The target was the bacterial large ribosomal subunit protein uL18.

Target sequence: MKSSKFLARKRRGLKAKYVIKQTNKPRLVVFRSISHIYCQVVQPSSKGDVVIAQASTVEKDLRSKLEGSKVEQAKAIGKLIAERTLNGKVSEIAFDRNGFNYHGRIKALADAAREAGLNF

Starting nanobody, numbered sequentially along the chain: QVQLVESGGGLVQAGGSLRLSCAASGFTFPIYMFNWFRRAPGKEREFVAAINWNTGFMFYTDSVQGRFTISRDHAKNTVSLQMNSLRPEDTAVYYCAAEEERGGNYYEYWGQGTRVTVSA

Every structure and binding effect described here was predicted by computation, not measured.

## Round 1: positions 33 and 57

The starting nanobody, the first template, received M to L at position 33 and F to I at position 57. Both original residues lay against target F31, and F57 also touched target Q40. The variant was predicted to bind about equally well. Both replacements still met F31, but position 57 lost Q40, and the binder shifted, losing hydrogen bonds to target S33 and Q54. Neither substitution was kept.

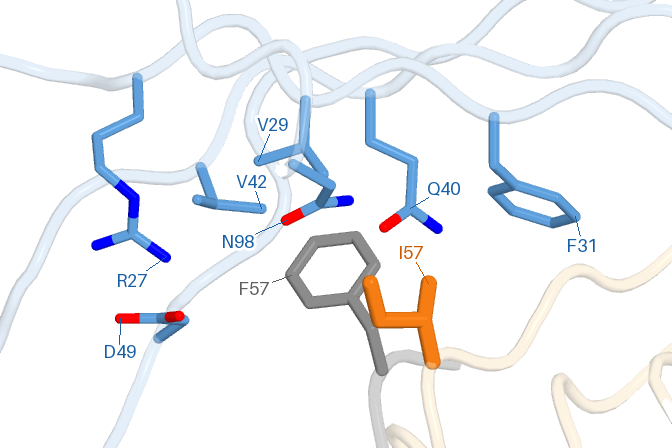
F to I at position 57 near target F31 and Q40, with the old side chain gray, the new orange and target residues blue. Throughout, dashed lines are the polar contacts of just the one model drawn; the text follows the consensus of the predictions, so the two can differ.

## Round 2: position 58

M to T at position 58 altered a CDR2 residue whose backbone hydrogen-bonded to target Q40. Predicted binding hardly changed, and the template stayed. The bond survived, probably because it did not depend on the side chain.

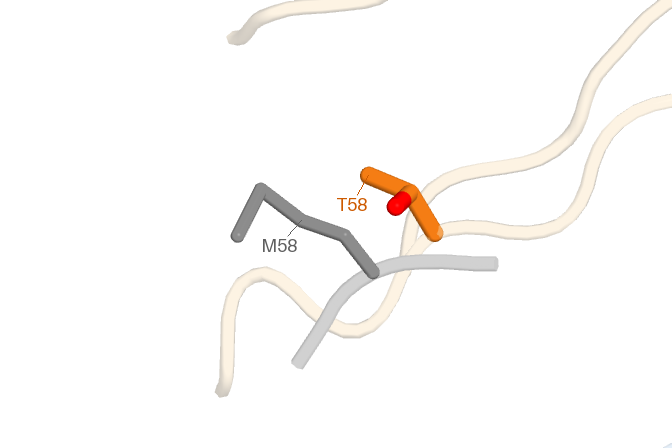
M to T at position 58, with no target residue close enough to draw.

## Round 3: positions 59 and 99

F to S at position 59 came with E to S at position 99. Binder F59 had covered target Y38, Q40, Q54, A55 and S56, while E99 hydrogen-bonded to target S33. The pair was predicted to bind far worse and was dropped. No reliable pose emerged. Losing the broad aromatic contact was a plausible cause, though neither substitution was tested alone.

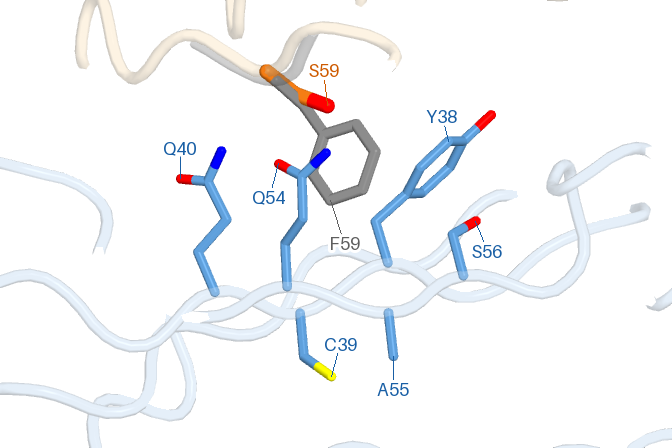
F to S at position 59, overlaid on the template's pose beside target Y38, Q40 and Q54.

## Round 4: position 33

M to Y at position 33 changed a CDR1 residue resting on target F31. Predicted binding was far worse, so methionine stayed. The variant could not be placed confidently. Perhaps a rigid ring did not fit where methionine and leucine had.

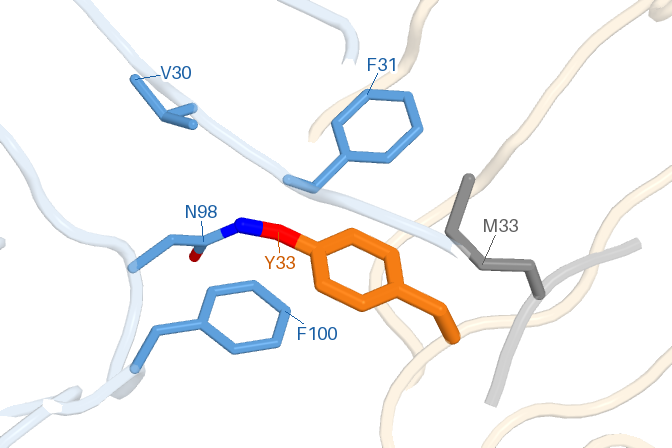
M to Y at position 33 near target F31 and F100.

## Round 5: positions 28 and 57

This round combined T to L at position 28, which had no stable target contact, with F to M at position 57, which touched target F31 and Q40. The variant was predicted to bind far worse and was discarded. Without a dependable pose, the contacts offered no explanation, and neither substitution could be singled out.

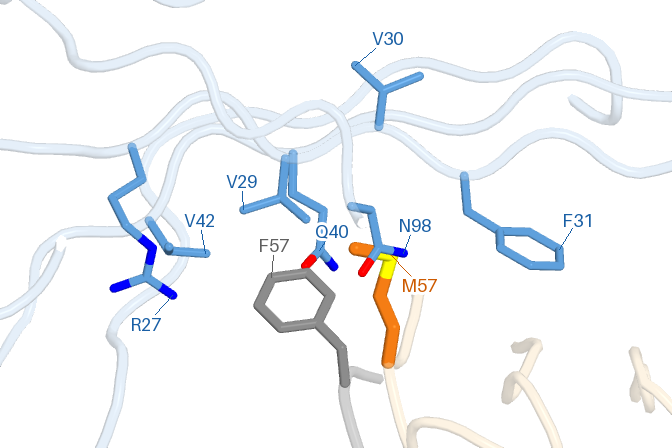
F to M at position 57 near target F31 and Q40.

## Round 6: position 28

T to V at position 28 replaced the same noncontacting threonine. The variant was predicted to bind much like the template, which was retained. Valine made no lasting contact either, consistent with a position outside the interface.

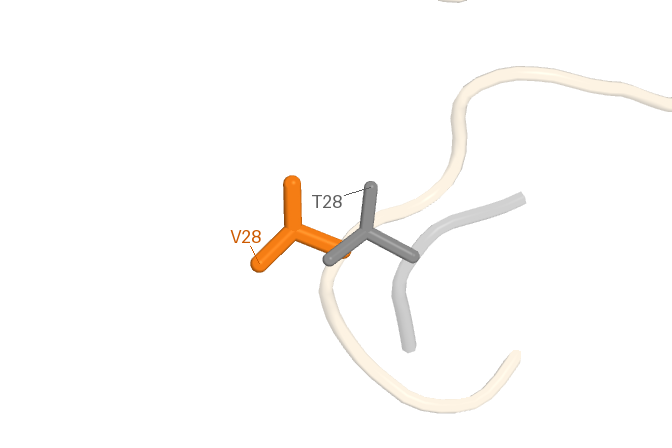
T to V at position 28, with no target residue near enough to show.

## Round 7: positions 52 and 54

CDR2 received N to L at position 52 and N to Y at position 54, where the asparagines had touched target F31 and F6, respectively. This design was predicted to bind better and became the template. L52 kept F31, and Y54 reached target K10 as well as F6. Binder E99 traded its hydrogen bond to target S33 for contact with I34. More hydrophobic side chains probably suited the two phenylalanines, although the credit belonged to the pair.

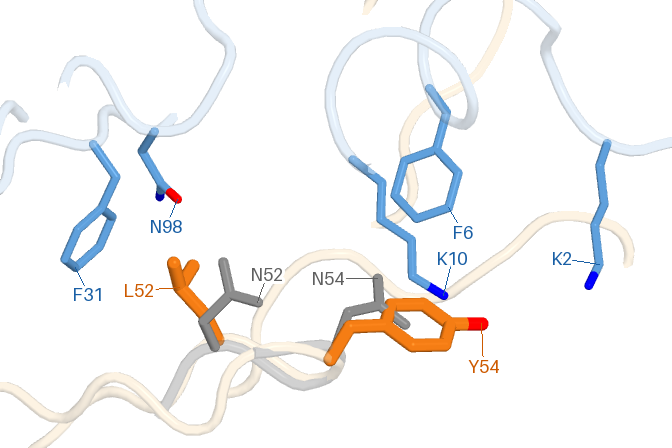
N to L at position 52 and N to Y at position 54 near target F6, K10 and F31.

## Round 8: positions 32 and 103

Y to R at position 32 accompanied G to A at position 103. Binder Y32 had touched target F100 and hydrogen-bonded to the backbone of target R32; G103 had no consistent partner. Predicted binding worsened, and both were dropped. The new arginine kept the bond but lost F100, while alanine gained nothing. The binder shifted, losing contacts with target F6 and K10. Either the ring's packing or glycine's flexibility may have mattered.

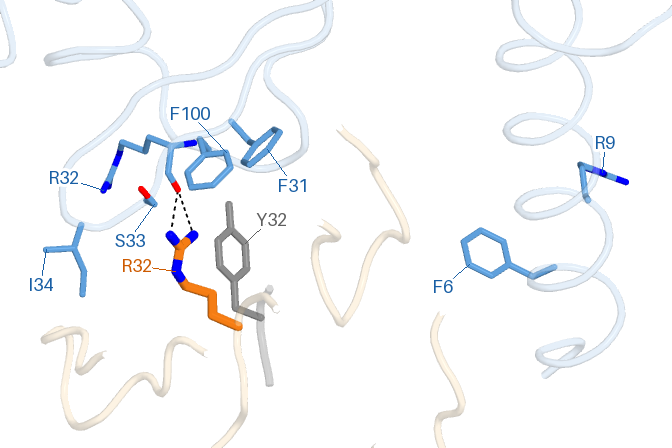
Y to R at binder position 32 near target R9, R32 and F100.

## Round 9: position 108

E to F at position 108 replaced a CDR3 residue that only grazed target I34. The result was predicted to bind far worse and was set aside. Phenylalanine found no steady partner, and losing so faint a contact did not explain so large a decline.

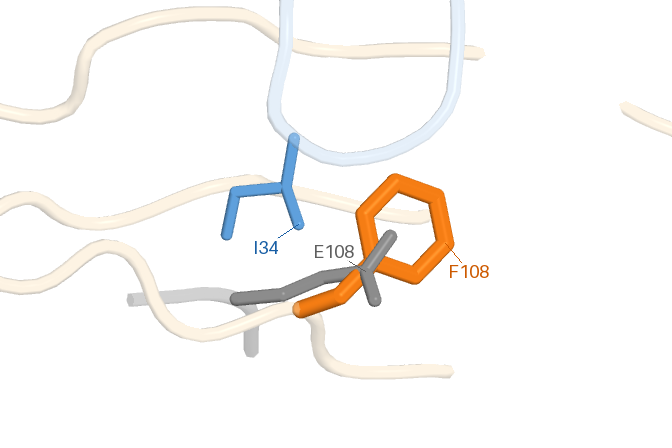
E to F at position 108 near target I34.

## Round 10: position 58

M to T at position 58 returned on the updated template, whose backbone there still bonded to target Q40. Again, predicted binding was essentially unchanged, and methionine stayed. The bond persisted, and added contacts from binder M33 and E99 to target S33 and I34 brought no evident benefit.

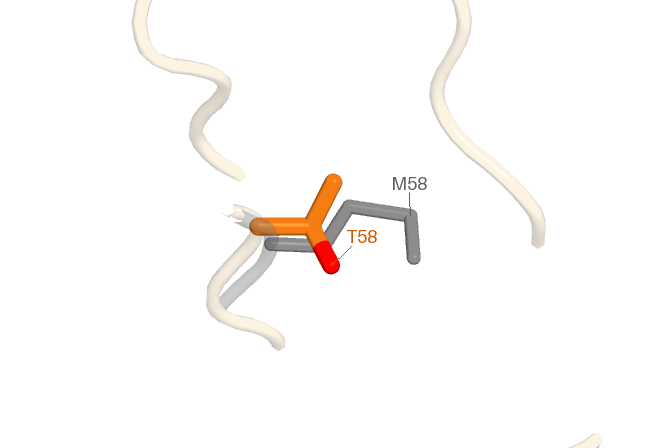
M to T at position 58, with no target residue within drawing range.

## Round 11: positions 104 and 106

CDR3 received G to D at position 104, previously without a stable contact, and Y to L at position 106, which lay against target I34. Predicted to bind better, this variant became the template. D104 formed a salt bridge with target K5, and L106 touched target S33 and I34. Binder Y32, M33 and E99 gained contacts with target R9, S33 and the I34 backbone, respectively. Charge pairing, a closer fit or both could have helped.

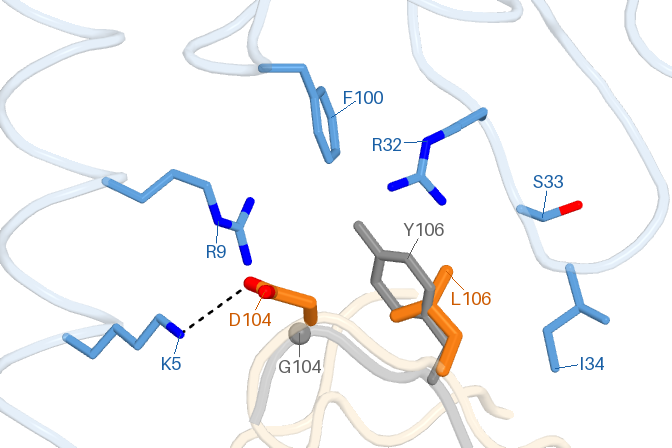
G to D at position 104 and Y to L at position 106 near target K5, S33 and I34.

## Round 12: position 107

Y to T at position 107 shrank a residue that merely brushed target I34. The variant was predicted to bind about as well and was not adopted. Threonine remained similarly peripheral, suggesting the ring contributed little, although binder Y54 lost target K10.

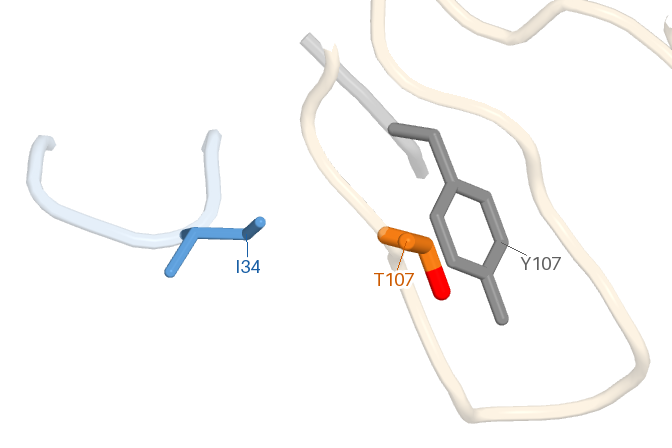
Y to T at position 107 near target I34.

## Round 13: position 52

L to D at position 52 changed a side chain packed against target F31. Binding was predicted to be far worse, so leucine stayed. Aspartate still touched F31 and formed a salt bridge with target K10, but contacts with target R32, S33 and I34 were lost elsewhere. The bridge probably could not repay the cost of stripping water from a charge beside an aromatic ring.

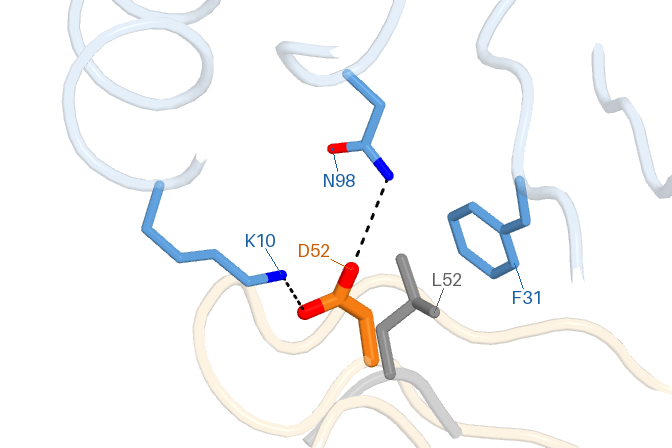
L to D at position 52 near target K10 and F31.

## Round 14: position 107

Y to F at position 107 removed the hydroxyl from the residue skimming target I34. Predicted binding held level, and the template stood. The contact remained marginal, which likely explained why both phenylalanine and threonine were tolerated.

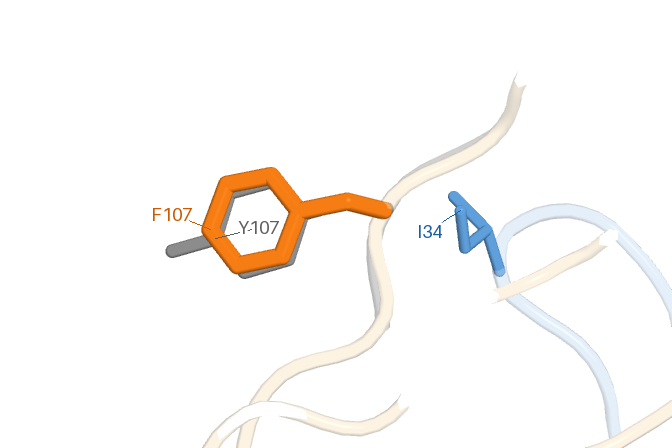
Y to F at position 107 beside target I34.

## Round 15: position 57

F to I at position 57 replaced a ring that now touched target V29, F31 and Q40. The design was predicted to bind better and became the template. Isoleucine retained only F31, and binder Y32 stopped packing against target R32, so the contacts did not explain the gain. A compact, branched side chain may have fitted this template better; in round 1, both the background and the accompanying substitution had differed.

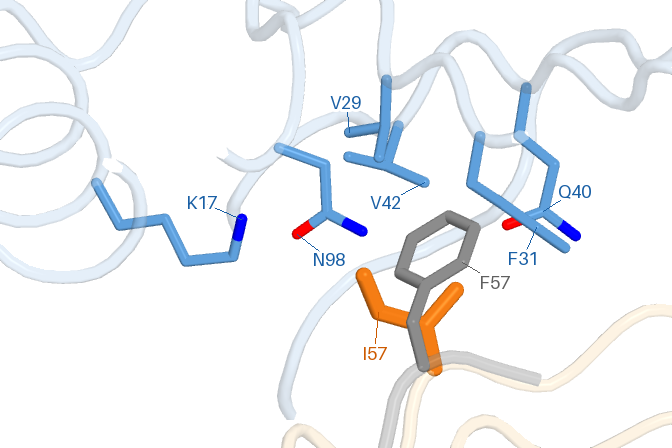
F to I at position 57 near target V29, F31 and Q40.

## Round 16: positions 101 and 103

E to K at position 101 was paired with G to L at position 103. Binder E101 had touched target F6 and formed a salt bridge with R9, while G103 scarcely reached target S3. The variant was predicted to bind worse and was dropped. K101 met target F100 instead, L103 had no steady partner, and binder Y54 lost target K10. Charge reversal near R9 was a likely contributor, though it was not isolated.

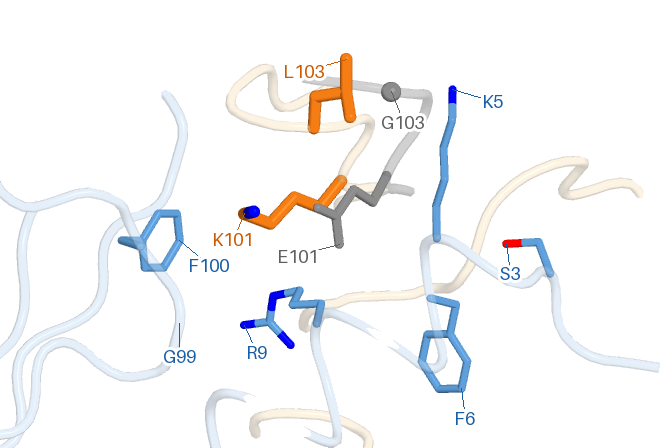
E to K at position 101 and G to L at position 103 near target S3, F6, R9 and F100.

## What the predictions favored

The best design came from round 15, carried the substitutions of rounds 7, 11 and 15, and was predicted to bind far better than the start, with a confidently modelled interface.

Final sequence: QVQLVESGGGLVQAGGSLRLSCAASGFTFPIYMFNWFRRAPGKEREFVAAILWYTGIMFYTDSVQGRFTISRDHAKNTVSLQMNSLRPEDTAVYYCAAEEERGDNLYEYWGQGTRVTVSA

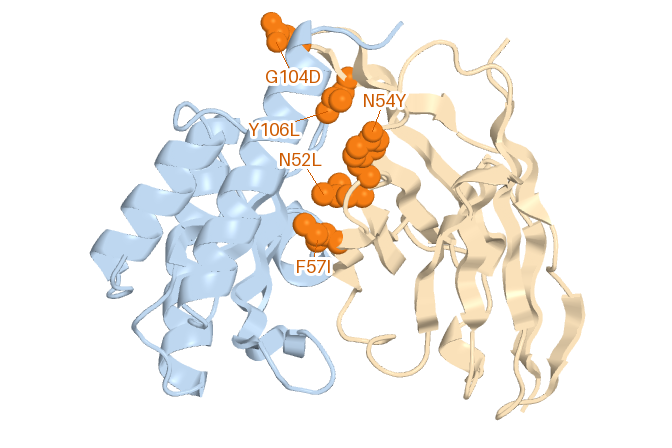
The final complex, with the target pale blue, the binder pale orange and substituted side chains as orange spheres.

The predictions favored aliphatic side chains at binder positions 33, 52 and 57 around target F31, and leucine at 106 against target S33 and I34. Aromatics lay alongside: binder Y32 on target F100, Y54 on target F6 and K10, and F59 across the target strands bearing Y38 and Q54. Acidic binder residues 101 and 104 paired with target R9 and K5, as did framework E44 and E46 with target R63 and K60. The binder's backbone at 58 and 60 bonded to target Q40 and Q54, and E99 to the backbone of target I34. Several of these preferences rested on paired substitutions or modelled contacts alone.

Binder positions 58 and 107 tolerated the replacements tried. The predictions argued against tyrosine at 33, a negative charge at 52 and phenylalanine at 108 and, less conclusively, against removing the rings at 32 and 59 or reversing the charge at 101.